The target is a DUF3237 domain-containing protein from Terrabacteria group bacterium ANGP1: MRLEPLCRLEMQYEPDAAWLRPYGDKEGAAFGYGRGTVEGPRLRGKGVWANHPRRREDGVWCPDCHGFITTDEGVKIIFTLQGYSIDEATPAVRRAIVAAIWFRAQDERYRWLNYHICVGEGEIDETTEMWWFNISAVVNETAVAPPKIAWAKAPWA

Starting antibody Fv, numbered sequentially along each chain: VH: QVQLVESGGGVVQPGRSLRLSCAASGFTSGDKPAHWVRQTTGKGLEWVAIIKSDDDKKYYADSVKGRLTISRDNSKNTLYLQMNSLRVEDTALYYCARVARSTDPKKRNQIIWGQGTMVTVSS VL: DIQMTQSPSTLSASVGDRVTITCRASQSVKDYLAWYQQKPGKAPNLLIYKASYLQSGVPSRFSGSGSGTEFTLTISSLQPDDFATYYCQQTDSTYTFGQGTRVEIK

A model of the two together, with the target as the first chain:
């Protein structure tokens, strides 16, 4: 397989959020939202997102982030991001994050995203509450070509 | 009115103990990271300790490990530095530095410093 | 610990001058470097974080650059309010400060 660079995604939390520590037999949880920017050779634009992560008993936060990107051309692309956010065992106030990202796109220019799992690595700065990812598409080098899929023509569309 | 006030400094002999406090008013820091930093005319600014948001993990400068302990009490909005086995080289002005928790975008990520409390260790 | 070395230790300048202060780390701190200003009798004031990001409320004549082991604070046109001591601080791990640079009136 090959990793093809796609973009850098930066996400800034809005300051209002909810944070819950572990309680009884419940994992910790949070809800936050914000804006983002996307820069890169294959994807550029702005985003909005909401994150509903859970905190495992071992201290790992698991992002569960949903949002969309509006590209520079005005195209909307939905994404889901899930992964692991791990405290560095250092004085630094950062967490290292790895994630899988799924995009859903209907516009022909971006429809190829529907056939790739994307992976990202990055950090969150706990002081600024900004997180970022360098994202690459995973390219299957054993396949010849993806199948052609005709989009449904629904009367409600 | 946003403010941090350090207290608990004084003059002590080597080997003695002091407890410094840093009380916040006009803002809350919650679980945000918090630091102690000290300053001397000879060495300038020196980072001393941090307490992190994640499980209140604590880290110290090598020069103070095993002697100084950072802690906090969020119900009192107060940061502490317990100082044991004090040495002459611990003589400094001690600042606390805390991150304000704010819903105001202009004050997001603001680091608030206190005025400092003087610790003098002399025989 | 990562050692941070500033140069010069003291700098004489006139209002309107372009002032440059350098900070060198004993090992890479990536872009995790902050710059502080301190006036006598006052607590330090954050100017720049993450090497090049200007803190809210800091005048645009201040800028930071560099990465890895070499960093620079620049004041494009020195103002009377800028006569102070400046510290760099690595924020990659142990928050080590440089020894400071005092900027004085020429």
């Amino acid at each position: 397989m090959r990793l093809e660079p796609l973009c850098r995604l930066e996400m800034q939390y809005e300051p209002d959020a909810a944070w819950l520590r572990p309680y009884g037999d419940k994992e910790g949880a949070a809800f936050g939202y914000g804006r983002g920017t996307v820069e890169g050779p294959r994807l550029r634009g702005k985003g909005v997102w909401a994150n509903h992560p859970r905190r495992r008993e071992d201290g790992v936060w698991c992002p569960d982030c949903h949002g969309f990107i509006t590209t520079d051309e005005g195209v909307k692309i939905i994404f889901t991001l899930q992964g692991y956010s791990i405290d560095e065992a250092t004085p630094a106030v950062r967490r290292a994050i790895v994630a899988a990202i799924w995009f859903r796109a209907q516009d022909e220019r971006y429809r190829w995203l529907n056939y790739h799992i994307c992976v990202g690595e990055g950090e969150i700065d706990e002081t600024t509450e900004m997180w970022w990812f360098n994202i690459s598409a995973v390219v299957n080098e054993t396949a010849v070509a993806p199948p052609k899929i005709a989009w449904a023509k629904a009367p409600w569309a | 009115q946003v403010q941090l006030v350090e207290s608990g400094g004084g003059v002590v002999q080597p080997g003695r103990s002091l407890r410094l406090s840093c009380a916040a008013s006009g803002f809350t820091s919650g679980d945000k990271p918090a630091h102690w930093v000290r300053q001397t005319t000879g060495k300038g600014l020196e980072w001393v300790a941090i307490i992190k948001s994640d499980d209140d993990k604590k880290y110290y400068a090598d020069s103070v490990k095993g002697r100084l302990t950072i802690s906090r009490d969020n119900s009192k909005n107060t940061l502490y530095l317990q100082m044991n086995s004090l040495r002459v080289e611990d003589t400094a002005l001690y600042y606390c530095a805390r991150v304000a928790r704010s819903t105001d975008p202009k004050k997001r990520n603001q680091i608030i410093w206190g005025q400092g409390t003087m610790v003098t260790v002399s025989s | 610990d990562i050692q941070m070395t500033q140069s010069p230790s003291t700098l004489s300048a006139s209002v309107g001058d372009r002032v440059t202060i350098t900070c060198r780390a004993s090992q890479s701190v990536k872009d995790y470097l902050a710059w502080y200003q301190q006036k006598p009798g006052k607590a330090p004031n954050l100017l720049i974080y993450k090497a090049s990001y200007l803190q809210s409320g800091v005048p645009s004549r201040f800028s930071g650059s560099g990465s890895g082991t070499e960093f620079t604070l620049t004041i494009s046109s020195l103002q009377p309010d800028d006569f102070a001591t400046y510290y760099c601080q690595q924020t990659d791990s142990t928050y080590t400060f440089g020894q400071g640079t005092r900027v004085e009136i020429k």

None of these binders has been made or assayed; structures and binding effects alike are predictions.

Heavy D31Y + heavy Y59N + heavy T103Y is a far poorer predicted binder than the template (the best design so far, initially the starting Fv). In the template, heavy D31 forms a salt bridge with target R21, while heavy Y59 lies against target A89, T90 and P91 and hydrogen-bonds to the T90 backbone. The candidate cannot be placed reliably, so its contacts are unknown.

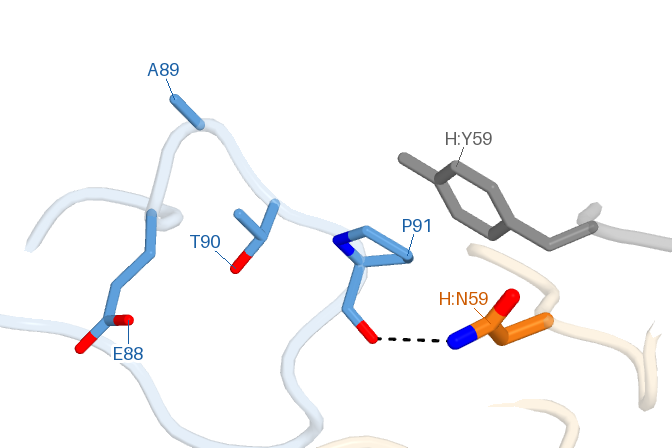
Heavy Y59N beside target E88–P91, with the old side chain gray, the new one orange and target residues blue. Throughout, dashed lines are the polar contacts of just the one model drawn; the text counts only contacts that most of the models share.

With heavy Y59R + light Y32F + light T94K, computed binding drops steeply, again without a dependable pose. The heavy Y59 ring is gone, and light F32 lacks the hydroxyl needed to bond to target E123. Light T94 only grazes target P91 in the template.

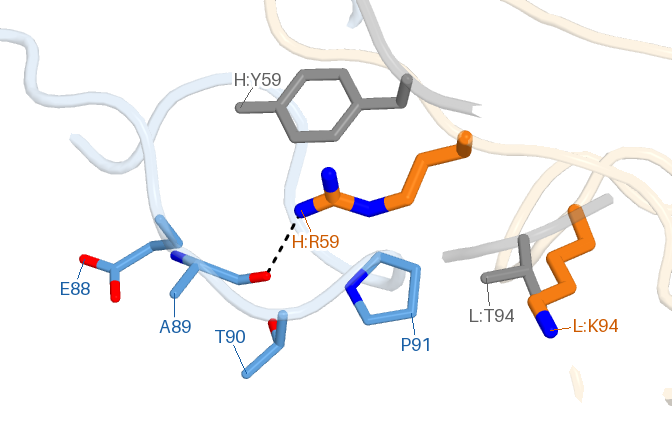
Heavy Y59R + light T94K beside target E88–P91.

Heavy D54Y + heavy N109D gives a better predicted binder and becomes the template. Heavy 54 trades a salt bridge with target R55 for packing on target W61, and no longer holds a negative charge near target D87. Heavy 109 loses its hold on target T128. The new packing and reduced repulsion may outweigh these losses.

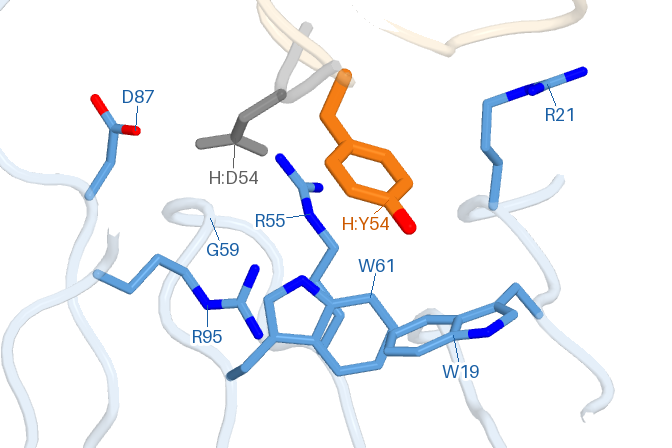
Heavy D54Y among target R55, W61 and D87.

For heavy K52I + light Y95I, computed binding goes far down. Heavy K52 pairs with target D87 and hydrogen-bonds to the target backbone at E88, T90 and A92; light Y95 bonds to the same loop at P91. Isoleucine side chains can do none of this, and the Fv adopts a different pose, with the two against target E126 and T127.

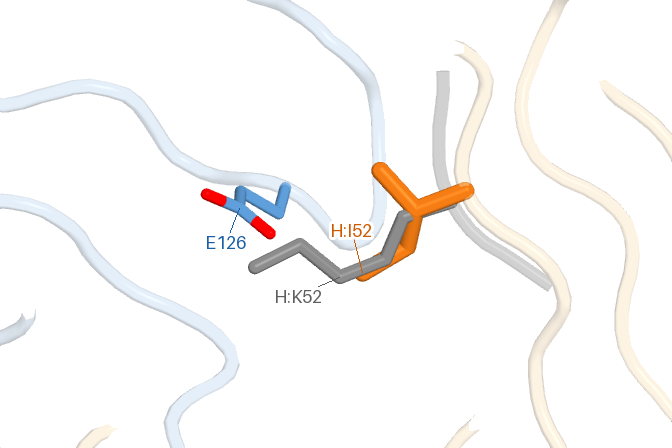
Heavy K52I near target E126, with the old binder overlaid on the new pose.

Heavy K52F + light K50R + light T91R is a much poorer predicted binder. Heavy F52 rests on target V93 and E126 without replacing the lysine's polar bonds. The pose shifts, taking heavy W47 and I50 off target P91. Light R50 finds no lasting partner, and light R91 bonds to target R94 through its backbone.

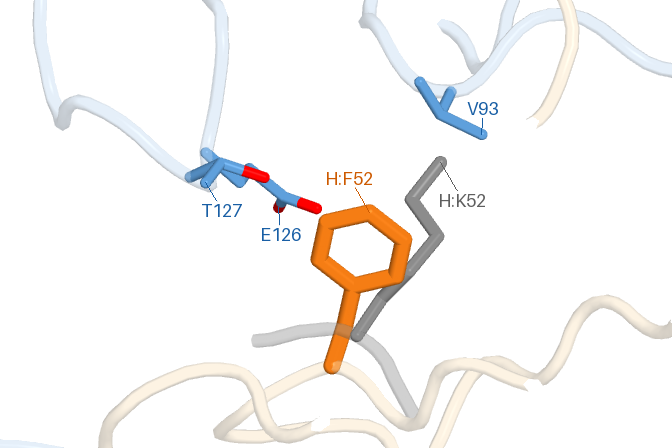
Heavy K52F near target V93, E126 and T127, with the old binder overlaid on the new pose.

With heavy Y54D + heavy R101Y + heavy D109F, computed binding goes up, and this candidate becomes the template. Two idle CDR-H3 positions engage: heavy Y101 hydrogen-bonds to the backbone of target E126 and T127 and lies against T127 and E129, while heavy F109 covers target T127 and T128. Aromatic rings plausibly suit these partly nonpolar threonines. The restored heavy D54 may also help, pairing with target R55 and R95.

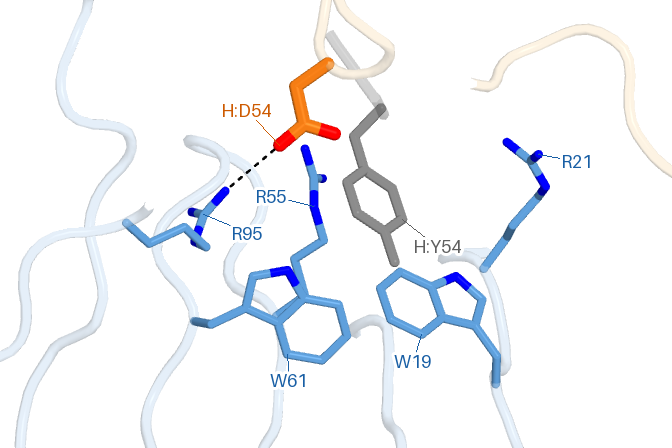
Heavy Y54D among target R55, W61 and R95.

Heavy D31S + heavy Y59N + heavy R108P sends computed binding sharply down and leaves no trustworthy pose. Besides removing the partners of target R21 and A89–P91, the changes replace heavy R108, which touches target Q12 and bonds to the target Y13 backbone. Proline donates no hydrogen bond and may also distort CDR-H3.

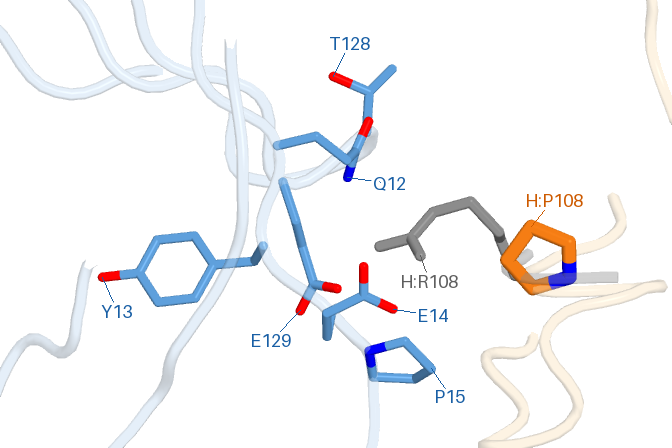
Heavy R108P near target Q12–P15, with the candidate overlaid on the template's pose.

Heavy I50V + heavy Y101F + light Y53S makes a far poorer predicted binder. Heavy V50 still meets target P91, but light S53 no longer reaches target M130. Heavy F101 packs against target P15 and E129 yet, lacking a hydroxyl, loses the bonds to the target E126 and T127 backbone. Either loss could contribute.

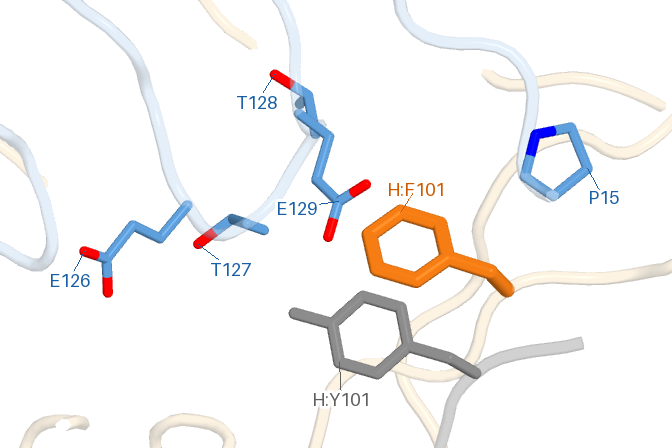
Heavy Y101F beside target P15 and E126–E129.

Heavy D56G + light K30R is a better predicted binder, and both changes enter the template. Heavy 56 has no stable target contact before or after. Light R30, like the lysine, pairs with target E123 near the positive target R94, so the changed residues' own contacts do not explain the gain. Elsewhere, light Y32 gains a hydrogen bond to target W132, and light K50 pairs with target E10, though close to the like-charged target R8.

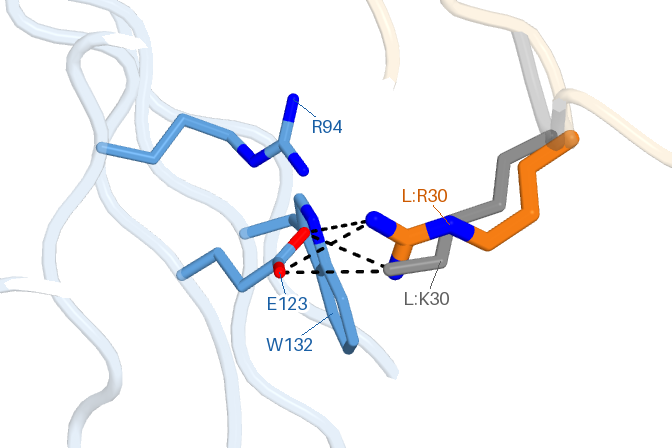
Light K30R beside target R94, E123 and W132.

With light Y32N + light Y95F, computed binding goes down. Light Y32 lies against target R94 and bonds to target E123 and W132, whereas the shorter asparagine merely brushes the surface. Light F95 keeps its packing on target P91 and A92 but cannot hydrogen-bond to the backbone at P91 and V93.

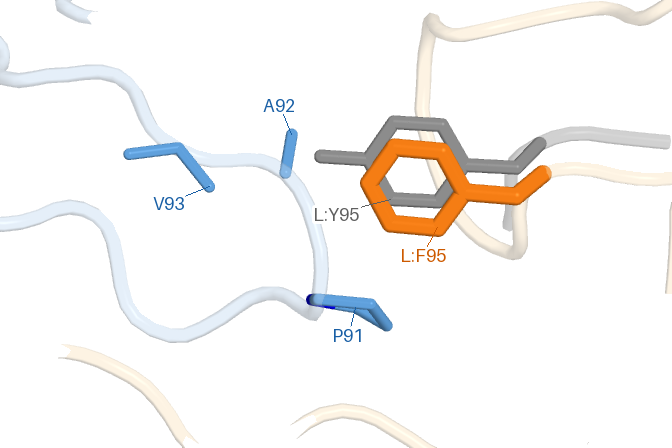
Light Y95F beside target P91, A92 and V93.

Heavy Y101T + light Y95F yields a much poorer predicted binder. Both positions lose their hydrogen bonds to the target backbone, and the small heavy T101 touches target P15 instead of T127 and E129. Loosening the grip on two target loops at once may explain the size of the fall.

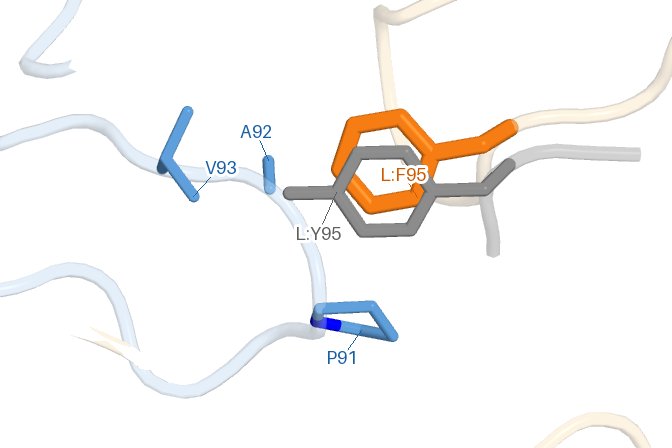
Light Y95F and the target's P91–V93 segment.

Heavy D55E + heavy K57H + heavy K106N leaves computed binding essentially unchanged, and the template stays. None of these positions holds the target steadily in either form, which fits their tolerance of these changes.

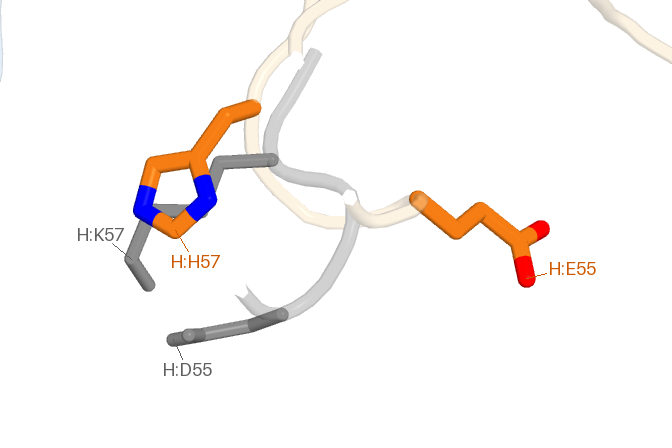
Heavy D55E + heavy K57H, with no target residue near enough to draw.

For heavy Y101R + heavy R108G + light Y95F, computed binding falls. Heavy 101 and light 95 lose their bonds to the target backbone, and heavy G108 gives up target Q12, Y13 and E129. Heavy R101 takes over the salt bridge to target E129, perhaps compensating in part.

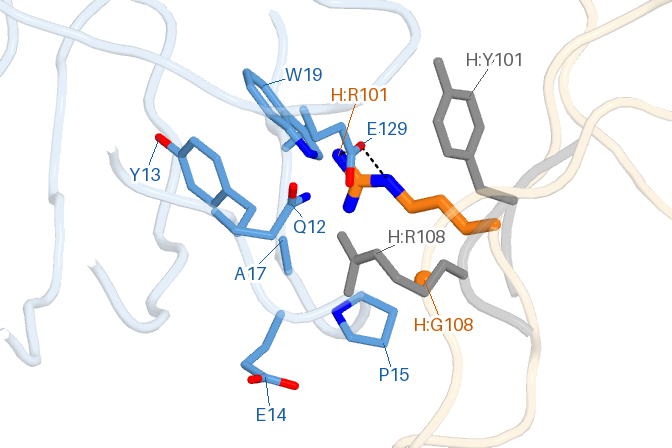
Heavy Y101R + heavy R108G near target Q12–P15 and E129.

Heavy V99S + light D92Y is a poorer predicted binder. Light Y92 keeps its backbone hydrogen bond to target R94 but has no charge for the salt bridge. Heavy S99 gains a bond to the target T127 backbone, while heavy Y101 loses its bonds to that loop, so both changes may carry a cost.

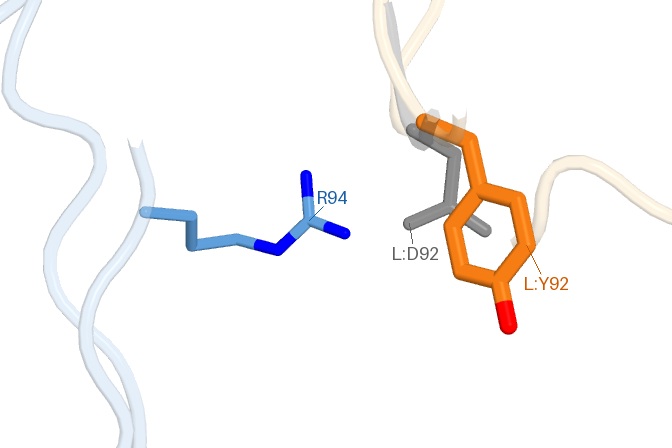
Light D92Y beside target R94.

With heavy D54Q + heavy Y59L + light Y53A, computed binding goes far down, and no reliable pose emerges. The changes remove the charge facing target R55 and the rings against target A89–P91 and M130. Every candidate replacing heavy Y59 lacks a credible pose, suggesting that this tyrosine is an anchor, although it is never changed alone.

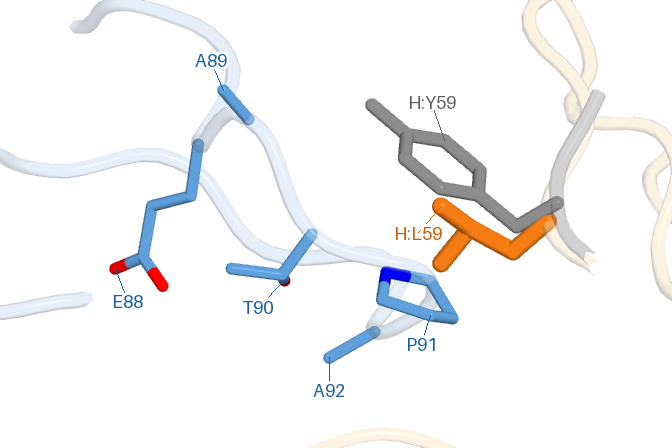
Heavy Y59L beside target E88–A92, with the candidate overlaid on the template's pose.

The best design carries heavy D56G + heavy R101Y + heavy N109F + light K30R and is a far better predicted binder than the start, with a confidently modelled interface: VH: QVQLVESGGGVVQPGRSLRLSCAASGFTSGDKPAHWVRQTTGKGLEWVAIIKSDDGKKYYADSVKGRLTISRDNSKNTLYLQMNSLRVEDTALYYCARVAYSTDPKKRFQIIWGQGTMVTVSS VL: DIQMTQSPSTLSASVGDRVTITCRASQSVRDYLAWYQQKPGKAPNLLIYKASYLQSGVPSRFSGSGSGTEFTLTISSLQPDDFATYYCQQTDSTYTFGQGTRVEIK

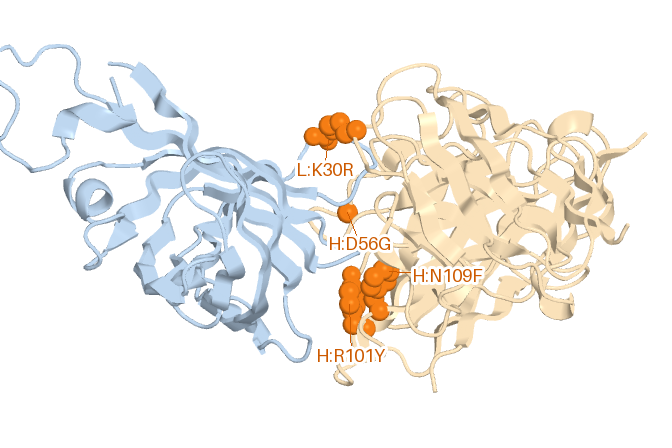
The final complex, with the target pale blue, the binder pale orange and side chains that differ from the start as orange spheres.

The predictions favor a binder that grips two target loops through packing and hydrogen bonds to their backbones, although individual roles are inferred from grouped changes. Target E88–V93 is best served by lysine at heavy 52 and tyrosines at heavy 59 and light 95, with heavy W47 and I50 against the loop's proline. Target E126–E129 favors tyrosine at heavy 101, phenylalanine at heavy 109 and arginine at heavy 108. Around target R94 and E123, the preferred set is light D92, Y32 and R30, while light Y53 covers target M130 and heavy D31 pairs with target R21.

Heavy 54 accepts aspartate or tyrosine, and heavy 55–57 and 106 appear to leave room for variation. The predictions disfavor a hydrophobic residue at heavy 52, loss of the acid at light 92, and replacement of the interface tyrosines, even by phenylalanine where the hydroxyl bonds to the target.